# Fitting a nanobody to an acidic helical surface

Binding a surface crowded with carboxylates poses a chemical problem: charged groups give up water reluctantly, and need new partners when they are covered. The site here, on a DUF7832 domain-containing protein, was largely helical and mixed acidic residues with hydrophobic side chains and an arginine.

Target sequence: MLYDQANDHQNKEEFMDLSLTHAHTHIGVFLGWIVQNDLASEDFEDEAGLQIRHFLQRSISCCIFSELWDGTISDDMLNNEAKKFADAYYATGNYIQDYRKIFPKHECMYLVEDTWGNYKKVAKILDMRFLEWKNMNS

Starting nanobody (VHH) sequence: QVQLQESGGGLVQPGGSLRLSCAASGFDVSNRGMRWYRQAPGEEREFVAFIRGYNGKTNYADSVKGRFTISRDNGKNTLYLQMNSLKPEDTAVYFCVAKEFRKGPSWGQGTQVTVSS

Predicted starting complex, target first:
Amino acid sequence: MLYDQANDHQNKEEFMDLSLTHAHTHIGVFLGWIVQNDLASEDFEDEAGLQIRHFLQRSISCCIFSELWDGTISDDMLNNEAKKFADAYYATGNYIQDYRKIFPKHECMYLVEDTWGNYKKVAKILDMRFLEWKNMNS
Amino acid sequence: QVQLQESGGGLVQPGGSLRLSCAASGFDVSNRGMRWYRQAPGEEREFVAFIRGYNGKTNYADSVKGRFTISRDNGKNTLYLQMNSLKPEDTAVYFCVAKEFRKGPSWGQGTQVTVSS
């Protein structure tokens, strides 16, 4: 299952004439949060070890991390627990909804800056939503 | 293309030591999750050791904990298995394995380890 792809965002009215790079930020934030919380699949982690190390060291940004993996979030990148969470949270549109709410002063979600400060804001919400989801499914 | 070639196997007495090597090409060993498996005659392949790509943390089968050590040399692009205190039940063909995302595992040809008096 494909949860998101950067290329699909180019067709949205809100995206206008932005470069594709702007579609990678929210995707890279989620992917970064996955690897920071040890939620990647074994196979993805095995091959992506260099990019994971660089992300955890803050040597590559969320957007760059997403670009290296073609702007995709898919079930084969996620471990079993994260797949179930993504099915309930990402596939339903709830992640994008929360992402927009975190940055209410941005006219367009694609203009949210690719910064560690913004990563931390989203990661805090992801931590909360993941914990809530675990409590409902335990 | 990912290629893996094991070496360093041989005949050794119980209590002895061997170091297996796995020369890799087509990828960088330093950043990839790498595994050793073994297969005794008539048995299925059995997990032996794992080293995680991004942090280098290791994990071992219970049967080899404290005796075997997985490591890698980034400058030589080589994975190692140091085997100490060898037992007859360690007799097997040993394989190194790299999993390719969406392509499955790539196996080496294997190297024979025989522990016998």

All structures and shifts in binding described here were computed, and none was checked by experiment. Numbering runs sequentially along each chain and follows no antibody scheme. Each variant was made from the best design so far, and every change was to the binder.

## 1. E100->R

Under E100->R, interaction with the target was predicted to be strongly favoured over the starting design. In CDR3, the glutamate had only grazed target E47, and the arginine likewise only brushed D43 and E47. Elsewhere, binder R32 lost its packing against target D46, and binder R35 its salt bridge to E42.

These contacts did not explain the gain. Replacing a negative charge with a positive one near an acidic patch probably helped through longer-range attraction. The change was carried forward.

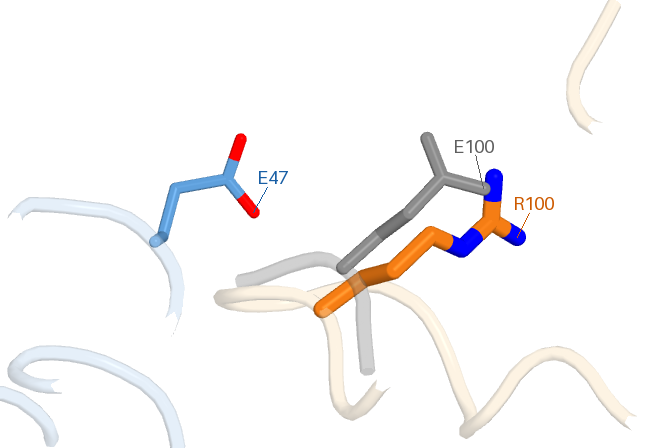
E100->R near target E47, with the old side chain gray, the new one orange and the target's residues blue. Throughout, dashed lines are the polar contacts of just the one model drawn; only those that persist from model to model count as bonds in the text.

## 2. N31->L/G33->K

After N31->L/G33->K, the binder showed a large loss in predicted affinity relative to the best design so far. In CDR1, N31 had rested against target L50 and hydrogen-bonded to R53, while G33 lay just beside target D46. The variant could not be placed reliably. Leucine cannot make that side-chain hydrogen bond, and lysine may have lacked room, but their effects were not separated. Neither was kept.

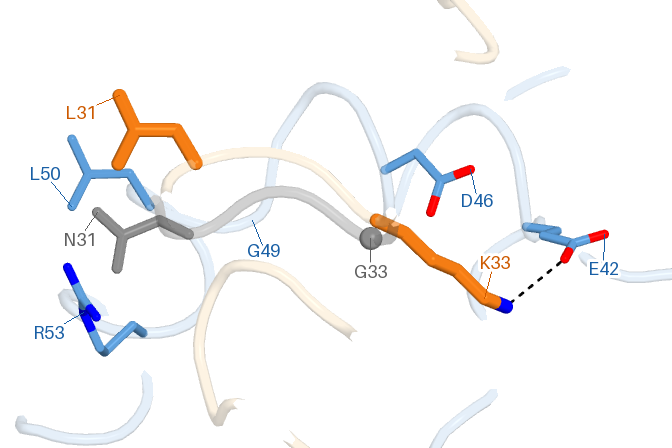
N31->L/G33->K with target E42, D46, G49, L50 and R53.

## 3. R32->V

In terms of computed binding, R32->V was a large step backward and was dropped. This CDR1 arginine had formed a salt bridge with target E47. No dependable structure emerged, but a short, neutral valine would presumably forfeit that pairing.

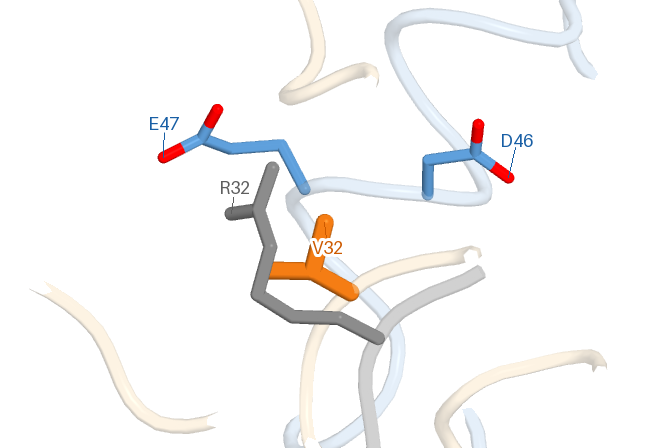
R32->V laid onto the earlier design's pose, near target D46 and E47.

## 4. R32->G/F101->L

With R32->G/F101->L, the binder was expected to bind far worse, and the pair was discarded. Besides removing the arginine that paired with target E47, it replaced a CDR3 ring nestled among target F44, W69, M77, D43, E47 and D76. The new arrangement was uncertain; lost charge, a looser loop or poorer filling by leucine could each have contributed.

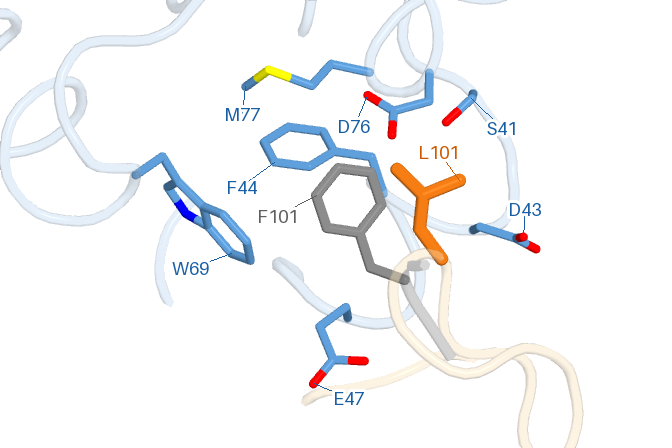
F101->L superimposed on the earlier pose, with target residues including F44, W69 and M77.

## 5. G33->N/Y54->R

Relative to the best design so far, G33->N/Y54->R greatly weakened the modelled association. Binder N33 packed against and hydrogen-bonded to target D46, which glycine had hardly touched. In CDR2, Y54 had hydrogen-bonded to target D38 and lain across E45, G49, I52, R53 and L56. Arginine instead made a salt bridge to D38 and a hydrogen bond to the target V35 backbone, retaining only the I52 packing.

Binder R35 and K99 gained contacts with target E42 and D46 respectively, while binder R102 stopped packing against D76. The new polar bonds may not have repaid the loss of broad aromatic packing, although crowding at position 33 was also possible. Both changes were dropped.

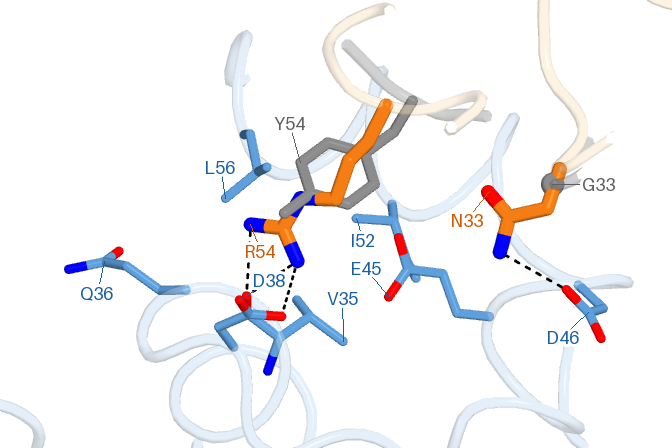
G33->N/Y54->R with target residues including V35, D38, D46 and I52.

## 6. N31->D/K99->R

Under N31->D/K99->R, interaction with the target was predicted to be favoured. Binder D31 still packed against target L50, added a backbone hydrogen bond to it, and turned the hydrogen bond with R53 into a salt bridge. In CDR3, K99 had paired with target E42 alone, whereas R99 bridged E42 and D43 and packed against D43 and D46.

CDR1 also gained backbone hydrogen bonds from S30 to target R53 and from G33 to target D46, and its R32 again packed against D46. Both changes plausibly improved local charge matching, and they were carried forward together.

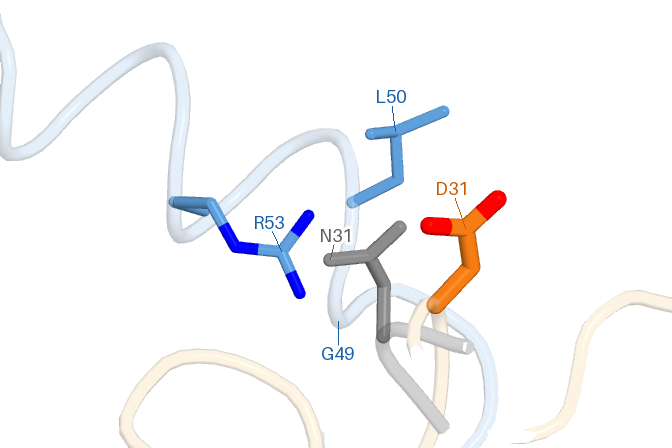
N31->D with target G49, L50 and R53.

## 7. S30->E/R102->M

After S30->E/R102->M, computed affinity fell sharply, and the variant was set aside. Binder S30 had reached target R53 through a backbone hydrogen bond. In CDR3, R102 had hydrogen-bonded to target S74 and lain against D76 in a salt bridge. The binding geometry was unresolved. Methionine offers length without charge, a likely cost, though the added glutamate may also have mattered.

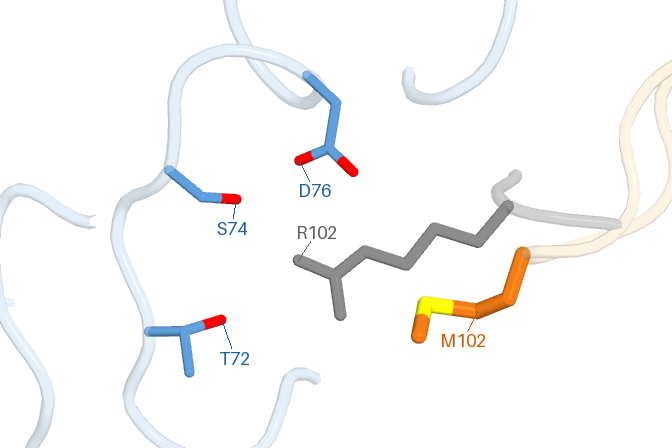
R102->M overlaid on the earlier pose, with target T72, S74 and D76.

## 8. R35->K

For predicted binding, R35->K was a major setback and was not retained. At the end of CDR1, R35 had packed against target E42 and formed salt bridges with both E42 and D46. The lysine variant had no trustworthy placement. Because the charge was preserved, the result suggested that arginine's reach and broad, flat guanidinium group mattered here.

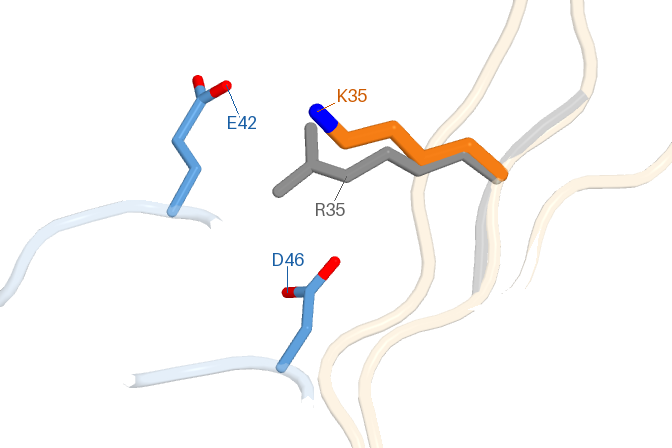
R35->K laid onto the earlier pose, with target E42 and D46.

## 9. R35->L/R100->Y

Once R35->L/R100->Y was made, the binder was predicted to bind much worse. Leucine removed the partner of target E42 and D46, and tyrosine removed the positive charge near target D43 and E47. With no reliable complex to inspect, weaker electrostatic attraction was only a reasonable guess. Both arginines stayed.

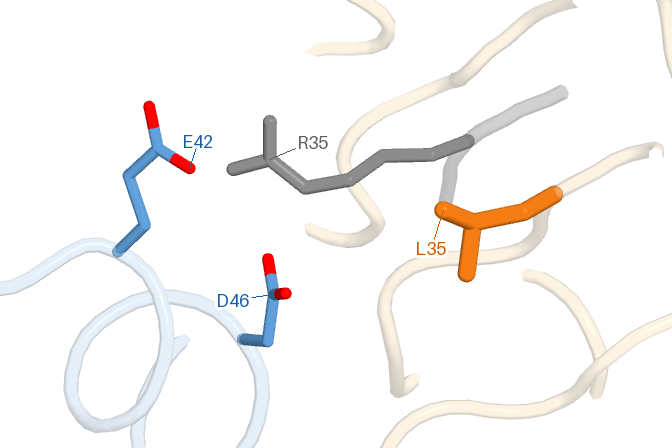
R35->L with target E42 and D46.

## 10. F101->R

Compared with the best design so far, F101->R severely weakened the computed association and was rejected. Phenylalanine had sat against target F44, W69 and M77 as well as neighbouring acids; where arginine would sit remained unclear. This pocket apparently preferred a hydrophobic ring to another positive charge, despite its acidic surroundings.

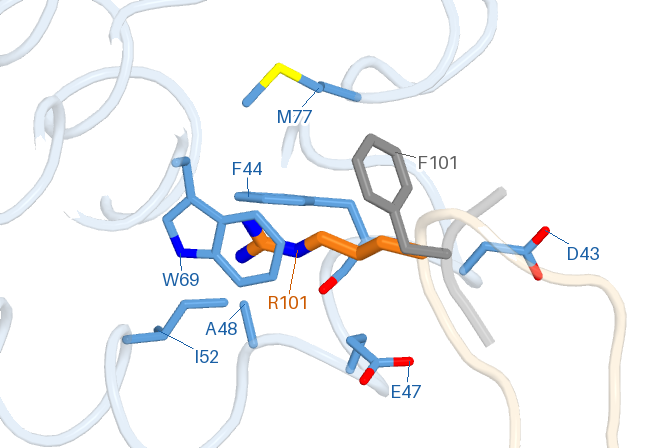
F101->R superimposed on the earlier pose, with target residues including F44, E47, W69 and M77.

## 11. S30->E/R102->L

Under S30->E/R102->L, the modelled interaction was strongly disfavoured, and neither change was kept. No clear binding mode emerged, but leucine could not reproduce arginine's polar bonds to target S74 and D76. As in variant 7, glutamate also replaced the serine beside target R53, so the loss could not be assigned to position 102 alone.

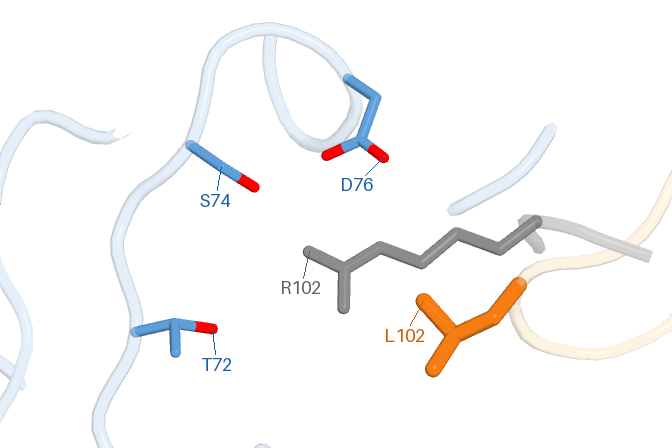
R102->L overlaid on the earlier pose, with target T72, S74 and D76.

## 12. S30->N/N55->D

After S30->N/N55->D, the binder showed a gain in predicted affinity. N30 kept serine's backbone hydrogen bond to target R53, and CDR2 position 55 had no stable target contact before or after. Binder Y54 gained a backbone hydrogen bond to R53, while binder R35 lost packing against target E42 and binder R52 lost its salt bridge to target E45. These mixed shifts did not clearly explain the gain. Both changes were carried forward.

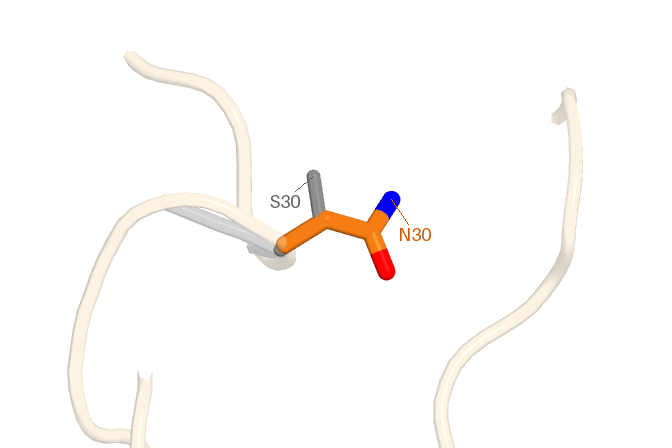
S30->N, with no target residue near enough to be drawn.

## 13. Y54->V/R99->D

In terms of expected binding, Y54->V/R99->D was a long step backward and was discarded. The complex could not be modelled with confidence. Valine was probably too small to cover tyrosine's footprint from target E45 to L56, and aspartate put a negative charge where arginine had paired with target E42 and D43.

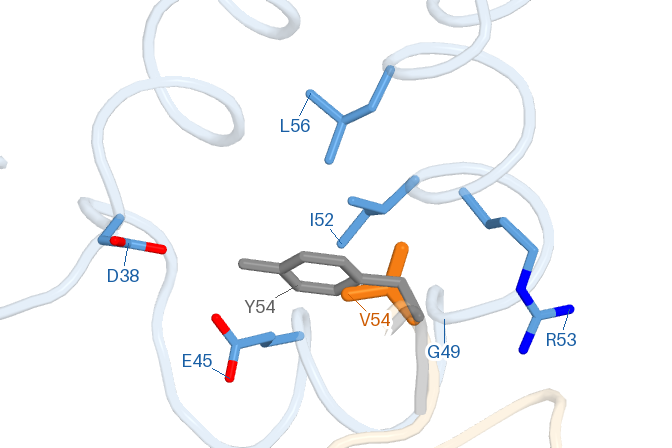
Y54->V laid onto the earlier pose, with target D38, E45, G49, I52, R53 and L56.

## 14. D31->N/R100->Q

With D31->N/R100->Q, the binder was computed to bind far worse. N31 still lay against target L50, but the salt bridge to R53 reverted to a hydrogen bond. Q100, like arginine, only skimmed target D43 and E47. Binder R32 lost its salt bridge to E47, and framework R72 no longer sat near the like charge of target R53. The result suggested that one or both of the removed charges mattered, and D31 and R100 stayed.

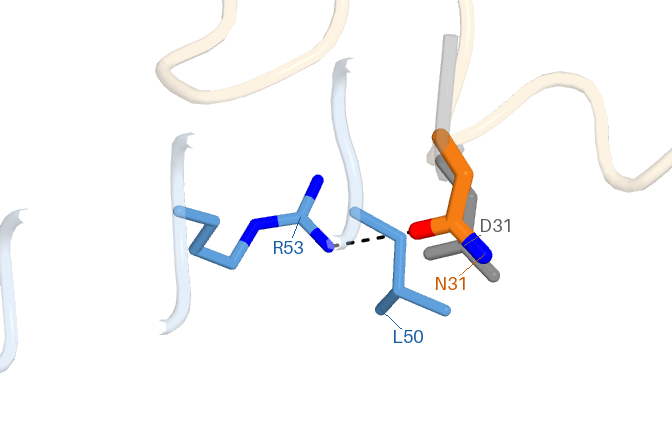
D31->N with target L50 and R53.

## 15. G33->F

Relative to the best design so far, G33->F greatly weakened the predicted association and was dropped. Glycine had formed a backbone-to-backbone hydrogen bond with target D46. The variant's position was uncertain, but so close an approach probably left no space for a ring.

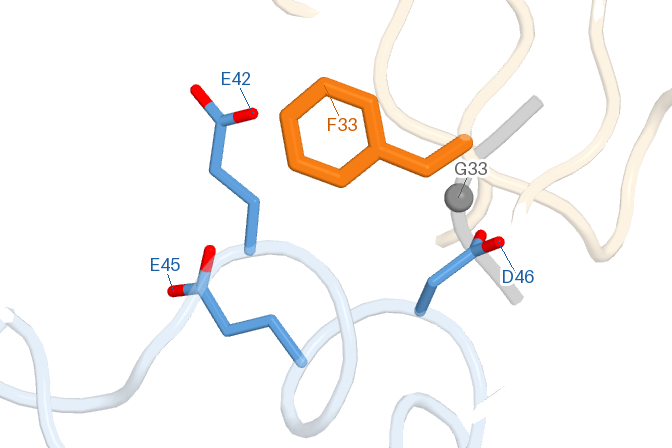
G33->F with target E42, E45 and D46.

## 16. G33->M

Under G33->M, interaction was predicted to be heavily disfavoured, again without a settled geometry. Even a flexible side chain seemed unsuited to the backbone contact with target D46. Glycine stayed; every variant that replaced it had fared poorly, consistent with a tight fit.

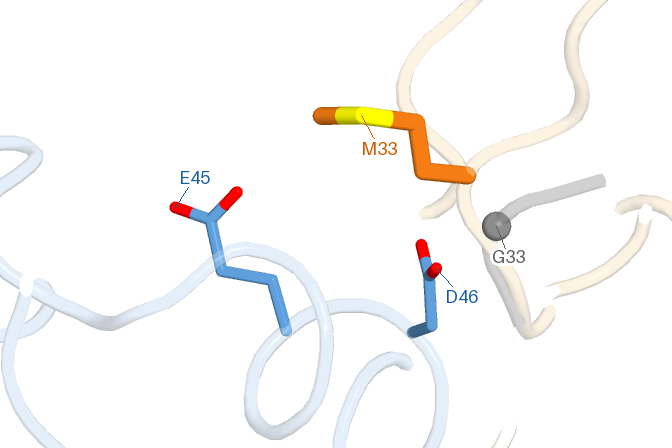
G33->M with target E45 and D46.

## 17. F50->Y/F101->H

After F50->Y/F101->H, the binder showed a loss in modelled affinity. In CDR2, F50 had only grazed target E45 and D46, whereas tyrosine hydrogen-bonded to E45. H101 kept the backbone hydrogen bond to target E47 and the packing against F44, W69 and D76, but no longer packed against D43, E47 or M77.

Binder R35 and R99 gained contacts with target E42 and D43 respectively, while binder R32 lost its salt bridge to E47. The smaller, more polar histidine may have cost more than the new contacts returned. Neither change was kept.

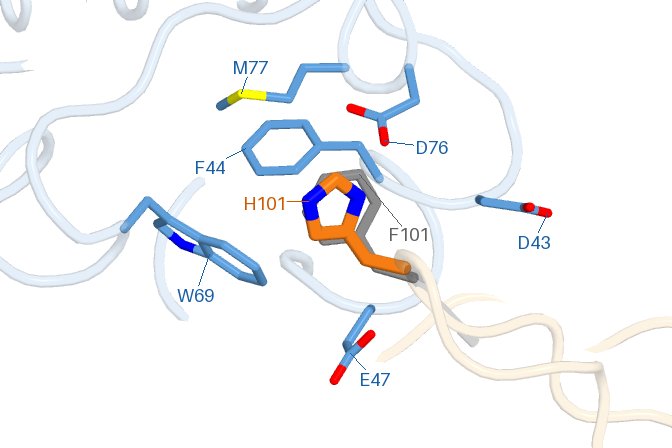
F101->H with target D43, F44, E47, W69, D76 and M77.

## What this target wants from a binder

The best design overall was variant 12, carrying S30->N/N31->D/N55->D/K99->R/E100->R. It was predicted to bind far better than the start, with a confidently modelled interface.

Final sequence: QVQLQESGGGLVQPGGSLRLSCAASGFDVNDRGMRWYRQAPGEEREFVAFIRGYDGKTNYADSVKGRFTISRDNGKNTLYLQMNSLKPEDTAVYFCVARRFRKGPSWGQGTQVTVSS

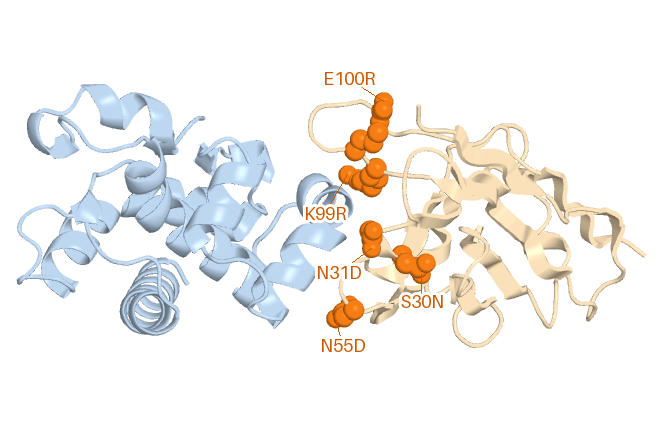
The final complex, with the target pale blue, the binder pale orange and the side chains that differ from the start as orange spheres.

The predictions favoured arginines facing the target's acids: binder R32 at E47, R35 at D46, R99 at E42 and D43, and R102 at D76, with R100 adding charge nearby. Binder R52, never varied, paired with target D38. Opposite the target's own R53, the favoured designs carried an acid, D31. Binder N30 and D55 were favoured as a pair, for unclear reasons.

The predictions also favoured aromatic rings at two places, Y54 along the target helix bearing I52 and L56, and F101 against target F44, W69 and M77, along with glycine at binder position 33, where the backbones met. They argued against adding bulk there, replacing those rings with smaller or charged side chains, and giving up interface arginines, even for lysine at position 35. Several of these preferences rested on paired changes; the cleanest evidence came from binder positions 32, 33, 35, 100 and 101, each changed on its own.